# Designing a minibinder against a probable Fe(2+)-trafficking protein

The surface covered by this 66-residue helical minibinder has three parts: an exposed loop rich in aromatic and nonpolar side chains, the face of a helix, and a second loop bearing a serine and two methionines. It belongs to a probable Fe(2+)-trafficking protein from Pseudomonadota.

Target sequence: MSRTIFCTFLQREADGQDFQLYPGELGKRIYNEISKEAWAQWQHKQTMLINEKKLSMMNPEHRKLLEQEMVQFLFEGKDVHIEGYTPPEKQ

Starting binder sequence: SVEELIRILDAANARGDVEEYYFALVDFPAAIANYDESDPEYRELQRLYKEFKAQHKRLMEADLAR

A model of the two together, with the target as the first chain:
């Protein structure tokens, strides 16, 4: 019934999302590479980040911060790290 | 506030602004996270959230079909 994709986050086949829910080209990548299961894990983390850091998605700087966290979580295999720490692998 | 998010979602929907709609929707769970689960208003906000998510799907499908 649902789409089966290879989920980059889980590193295995899993059920893909029903539609492209994130806008733009990054949204297309997410639709093709991130399973429902992985997205649900990010949604939980996203809510925690917004509450803890008092983020508003109406603020462009906060959107950018959240998007950076999303990419790191979904595609770089990282849990949310300690505040202010930037992984050294980004050169 | 959750009231402002509802206004933003409705306006973005009327314009077909998928980006603004999505990000307002992202804020919605955080905006209602502090409500007591027994509060009647919380139940109504959960119902609205589900409706906004359903409309989000329709907006994205319409946008991609262009």
């Amino acid at each position: 019934m649902s789409r089966t994709i290879f989920c980059t986050f889980l590193q295995r086949e899993a059920d893909g999302q029903d539609f492209q829910l994130y806008p733009g080209e990054l949204g297309k990548r997410i639709y093709n590479e991130i399973s429902k299961e992985a997205w649900a894990q990010w949604q939980h983390k996203q809510t925690m980040l917004i509450n803890e850091k008092k983020l508003s998605m109406m603020n462009p700087e906060h959107r950018k911060l959240l998007e950076q966290e999303m990419v790191q979580f979904l595609f770089e295999g990282k849990d949310v790290h300690i505040e202010g720490y930037t992984p050294p692998e980004k050169q | 506030s959750v009231e402002e998010l509802i206004r933003i979602l409705d306006a973005a929907n009327a314009r077909g602004d998928v980006e603004e709609y999505y990000f307002a929707l992202v804020d919605f769970p955080a905006a209602i996270a502090n409500y007591d689960e027994s509060d009647p208003e919380y139940r109504e906000l959960q119902r609205l959230y589900k409706e906004f998510k359903a409309q989000h799907k329709r907006l994205m499908e319409a946008d991609l079909a262009r």

All structures here are computed models of binder and target, so every binding outcome is a prediction, not a measurement.

On the target, the first loop runs from D18 to P23, the helical face includes Q43, Q46, T47, I50 and N51, and the second loop spans S56 to M58, with R63 nearby. The binder's second helix reaches all three parts, its third helix lies along the first loop, and its first helix touches M58. Each step is compared with the baseline, the best design up to that point. Substitutions always refer to the binder.

## Step 1: V26I+P29R

V26I+P29R gives a predicted gain and becomes the baseline. Both positions lie in the second helix. Isoleucine meets the same target residues as valine, Q46 and M57, while arginine reaches target Q43, with which proline had no lasting contact. Hydrogen bonds also appear from binder D27 to target S56 and from the backbone of binder A30 to target N51, though binder Y22 leaves target L21. Proline lacks the amide hydrogen that helices rely on, so removing it may help, but the pair does not separate the two contributions.

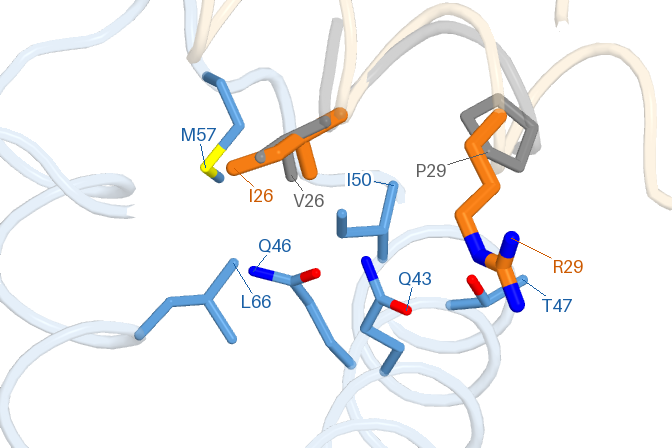
V26I+P29R near target Q43, Q46 and M57, with old side chains in gray, new ones in orange and target residues in blue. Dashes in these pictures mark polar contacts in a single prediction; the discussion ignores those that don't recur across predictions.

## Step 2: A30H+M60N

A predicted loss follows A30H+M60N, and the baseline stands. Binder A30 sits against target T47 and I50; histidine keeps I50 and hydrogen-bonds to N51 but gives up T47. In the third helix, M60 spans target F19, Q20 and P23, whereas the shorter, polar asparagine retains only F19. Binder R29 and H56 lose contacts too. Thinner coverage of the nonpolar loop is a plausible cause, although either substitution could be responsible.

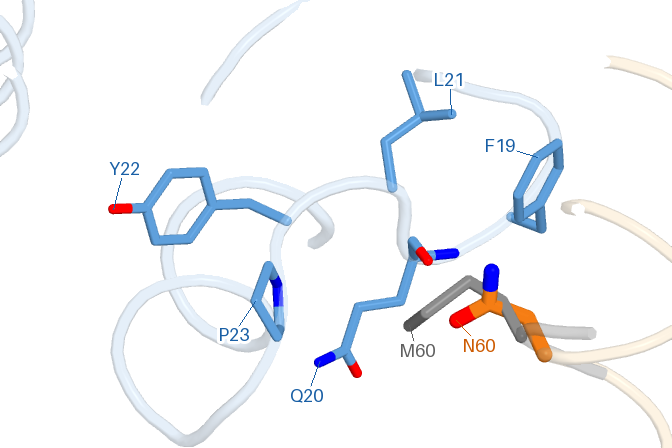
M60N beside the target loop from F19 to P23.

## Step 3: A11S

A11S leaves predicted binding about the same and is not kept. Neither alanine nor serine at this first-helix position makes a persistent contact with the target, so the added hydroxyl has no evident partner there.

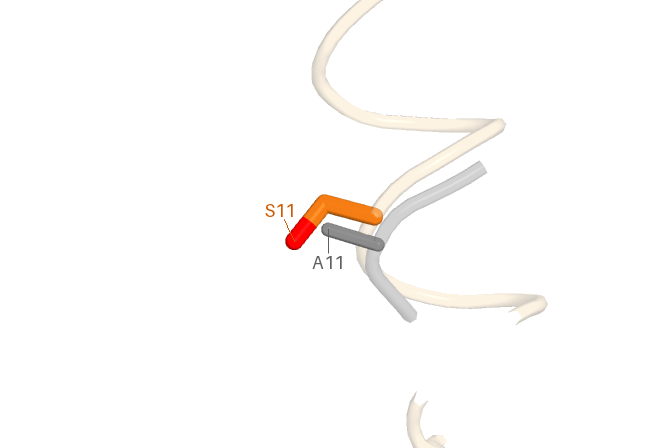
A11S, with no target residue close enough to be drawn.

## Step 4: E20R+F23Y

With E20R+F23Y comes a predicted gain, and both substitutions are carried forward. In the second helix, E20 had formed a salt bridge with target R63, while the arginine only grazes target M58. Tyrosine keeps the phenylalanine's contacts with target M57 and R63. Elsewhere, binder N34 gains a hydrogen bond to target N51, H56 loses its bond to the backbone of target L21, and M60 leaves target Q20. These mixed changes do not clearly explain the result, but the salt bridge appears dispensable.

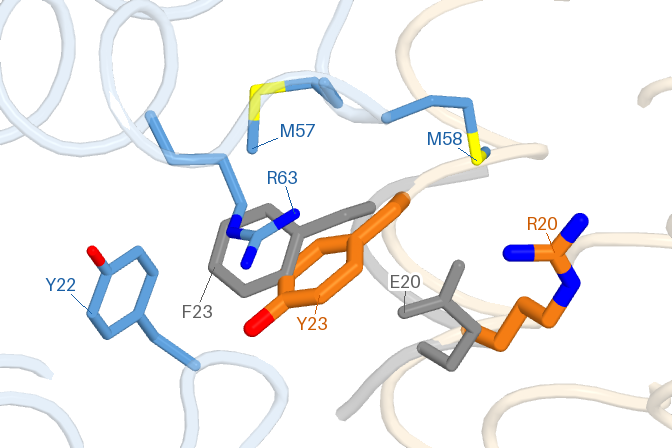
E20R+F23Y with target Y22, M57, M58 and R63.

## Step 5: D27N+A30D

D27N+A30D produces a predicted loss and is discarded. Binder D27 hydrogen-bonds to target S56 and to the backbone of M57; asparagine here makes neither bond and merely rests against M57. Aspartate at position 30 bonds to target T47 but loses alanine's contacts with I50 and N51. The binder shifts on the target, forming a salt bridge from its E19 to target R63 while its I26 leaves target Q46 and M57. The new contacts apparently cannot make up for disturbing the center of the interface.

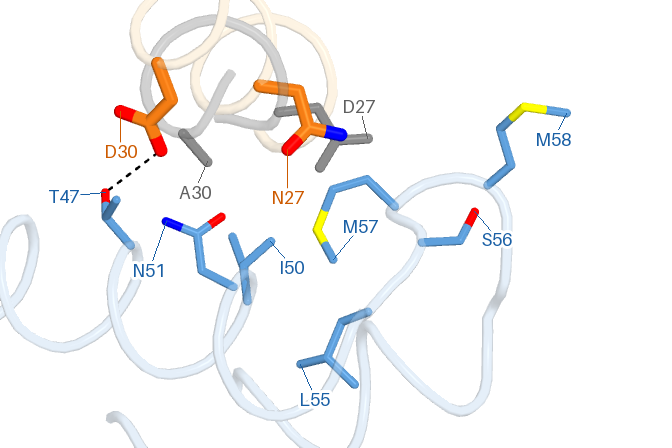
D27N+A30D with target T47, I50, N51, S56 and M57.

## Step 6: K57R

K57R, on its own, yields a predicted gain and joins the baseline. Both side chains lie against target F19 from the third helix. Arginine keeps the positive charge but spreads it over a flat guanidinium group, which may suit the aromatic ring better. Binder H56 recovers its hydrogen bond to the backbone of target L21, and binder M60 and I8 regain target Q20 and M58, respectively.

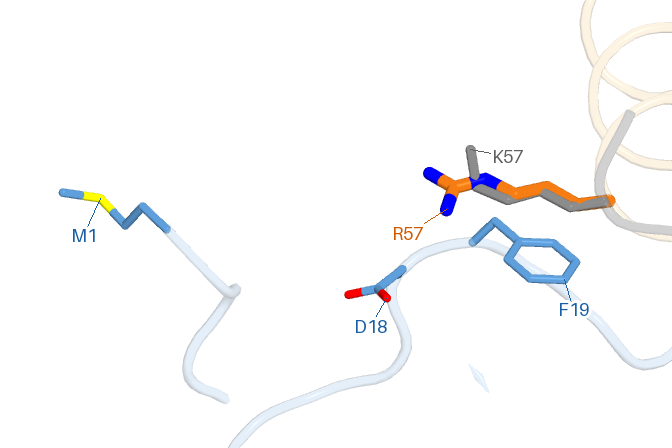
K57R near target D18 and F19.

## Step 7: I26V

The reversion I26V makes no appreciable difference to the prediction, so isoleucine stays. Either branched, nonpolar side chain reaches target Q46 and M57. This suggests that P29R supplied much of the gain in step 1, although the surrounding binder has since changed.

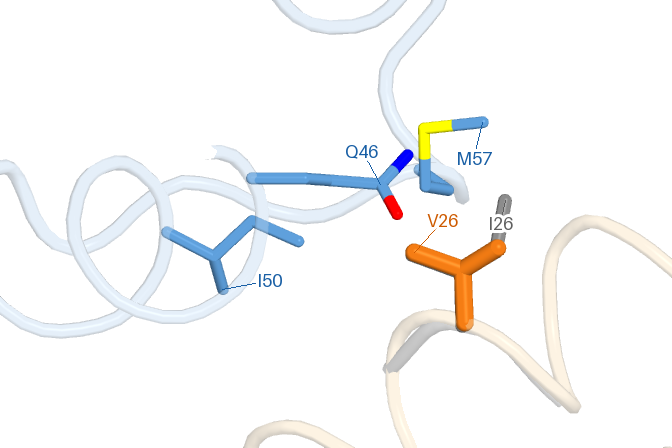
I26V among target Q46, I50 and M57.

## Step 8: R57N

For R57N the outcome is a predicted loss, and arginine is retained. Asparagine still touches target F19, but neighboring binder H56 loses both that ring and its hydrogen bond to target L21, and binder I8 leaves target M58. A short, neutral side chain seems less able to hold the third helix against the loop.

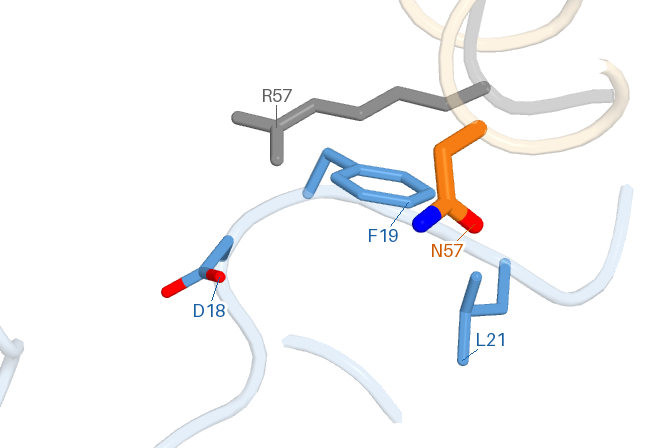
R57N with target D18, F19 and L21.

## Step 9: A24R

A24R leads to a predicted loss and is dropped. Alanine at this second-helix position only brushes target M58, whereas arginine makes fuller contact with it. The contacts alone do not explain the loss; perhaps a bulky, charged group is costly to accommodate beside the methionine.

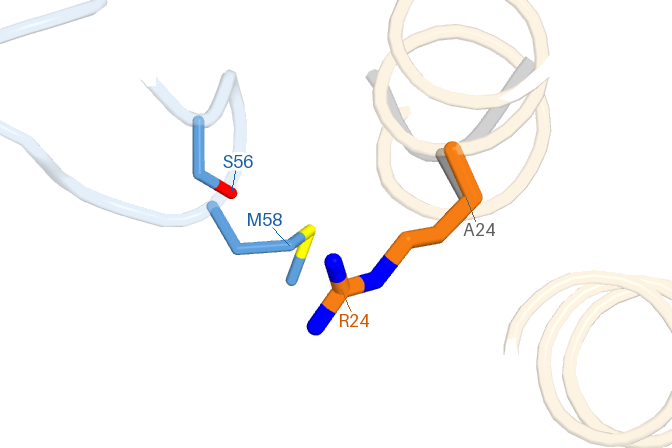
A24R next to target S56 and M58.

## Step 10: D27N+R57Y

A large predicted loss accompanies D27N+R57Y, leaving the baseline as it is. Asparagine keeps the hydrogen bond to the backbone of target M57 but loses S56. Tyrosine still meets target F19, although binder H56 no longer does. New contacts, from binder Y23 to target Y22 and from binder I26 to target I50, do not compensate. Both substitutions remove a charge, at separate parts of the interface, and their costs cannot be told apart.

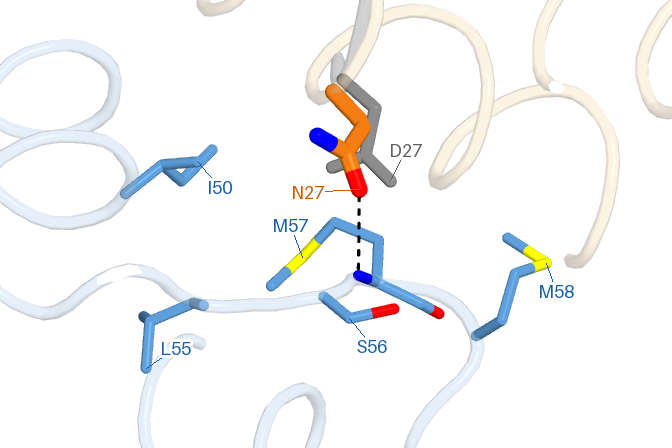
D27N with target S56, M57 and M58.

## Step 11: D27N+H56F

D27N+H56F also incurs a large predicted loss and is set aside. Asparagine again keeps the backbone bond to target M57 and loses S56. Phenylalanine covers target F19 and L21 as histidine did, but its ring cannot form the hydrogen bond to the L21 backbone. Every design with D27N has now lost both the S56 contact and predicted binding strength, which points toward the aspartate without isolating it.

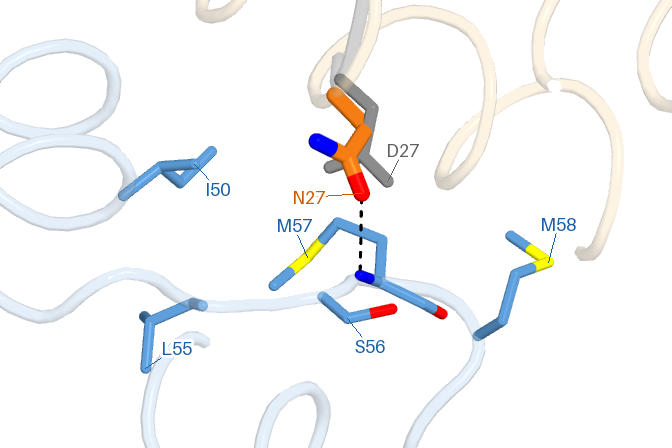
D27N beside target I50 and the loop from L55 to M58.

## Step 12: Y23F+I26S

The result of Y23F+I26S is a large predicted loss, and neither substitution is kept. Phenylalanine holds target M57 and R63 but lacks the tyrosine's contact with M58. Serine only skims target Q46, I50 and M57, where isoleucine sat firmly against Q46 and M57. Since earlier baselines accommodated F23, the likelier cause is the small, polar serine leaving a nonpolar site underfilled.

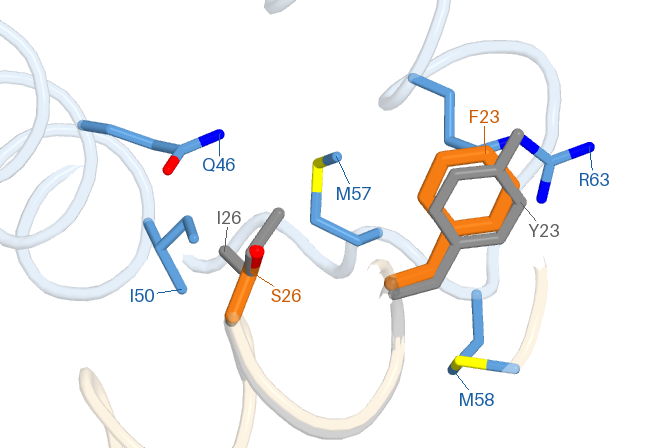
Y23F+I26S with target Q46, I50, M57 and R63.

## Step 13: A33G+R57A

A33G+R57A registers a predicted loss, so the baseline holds. Glycine gives up the faint contact of binder A33 with target T47 and N51, and its flexibility may weaken the second helix. Alanine at position 57 still touches target F19, but binder H56 loses that ring, as it did with asparagine and tyrosine at 57. Either change could contribute.

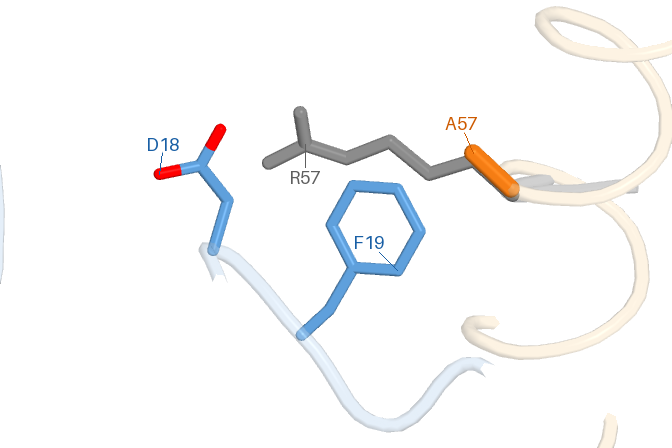
R57A near target D18 and F19.

## Step 14: N34Q

Predicted binding is essentially unchanged by N34Q, which is not adopted. The longer glutamine rests against target N51 instead of hydrogen-bonding to it. That particular bond therefore seems to add little, or the new contact replaces its contribution.

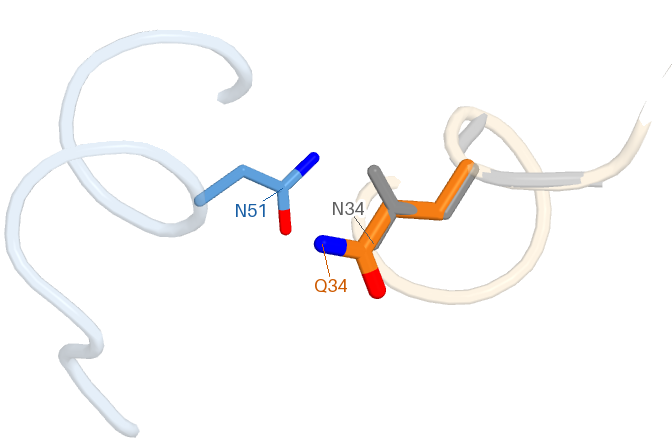
N34Q beside target N51.

## Step 15: D27L+R57V

D27L+R57V brings a large predicted loss and goes no further. Leucine touches target M57, but its side chain can form neither of the aspartate's hydrogen bonds. Valine remains against target F19, while binder H56 leaves that ring, binder Y22 leaves target P23 and binder I8 leaves target M58. Nonpolar contact alone seems a poor substitute for this pair of charged residues, though the blame cannot be divided.

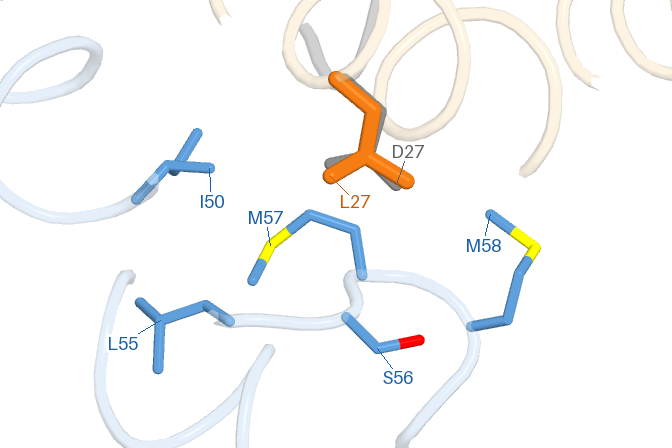
D27L with target S56, M57 and M58.

## Step 16: Y22M+H56F

Y22M+H56F delivers a predicted gain and becomes the baseline. Methionine in the second helix keeps the contacts with target Y22 and P23. Phenylalanine covers target F19 and L21 without the histidine's hydrogen bond. Binder M60 trades target P23 for target Y22, and binder I8 leaves target M58. A more nonpolar surface may fit this loop better, though neither substitution is tested alone. Because H56F is accommodated here, D27N becomes the stronger suspect in step 11.

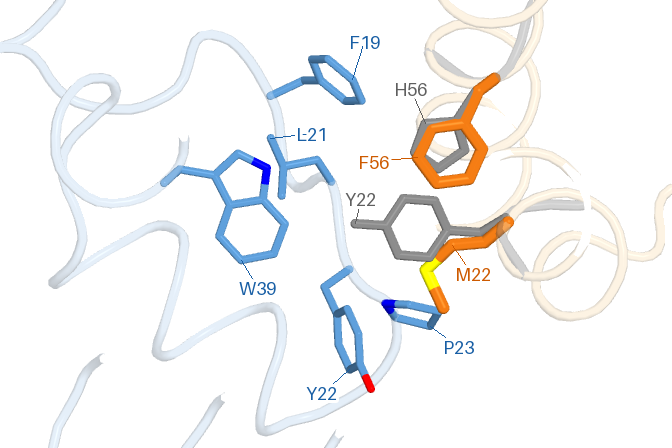
Y22M+H56F against target F19, L21, Y22 and P23.

## The resulting design

The best design overall is that of step 16, carrying E20R+Y22M+F23Y+V26I+P29R+H56F+K57R. It shows a large predicted gain over the start, and its interface is modeled with confidence.

Final binder sequence: SVEELIRILDAANARGDVERYMYALIDFRAAIANYDESDPEYRELQRLYKEFKAQFRRLMEADLAR

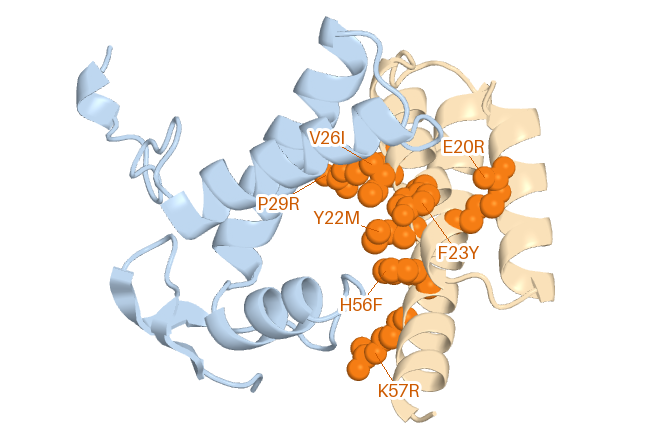
The final complex, with the target in pale blue, the binder in pale orange and the side chains that differ from the start as orange spheres.

## What this target wants from a binder

At the target's S56–M58 loop, the predictions favor aspartate at binder position 27, hydrogen-bonded to S56 and the M57 backbone. Every replacement accompanies a predicted loss, although each comes with a second substitution. Beside it, they favor a branched nonpolar residue at 26, either isoleucine or valine, and an aromatic ring at 23 against target M57 and R63.

Along the target's helix, the favored designs have arginine in place of proline at binder position 29, reaching Q43, and a small alanine at 30, against T47 and I50. Position 34 accepts either asparagine or glutamine beside target N51.

Over the target's F19–P23 loop, the models prefer broad nonpolar coverage from binder M22, F56 and M60, with L64 against target Q20. Arginine at binder position 57, next to target F19, is predicted to outperform both lysine and asparagine.

The predictions argue against arginine at binder position 24 and, less directly, against serine at 26, histidine or aspartate at 30, glycine at 33 and asparagine at 60. They also caution against chasing individual contacts, since a design can add one and still show a predicted loss, or surrender a salt bridge or hydrogen bond and still show a predicted gain.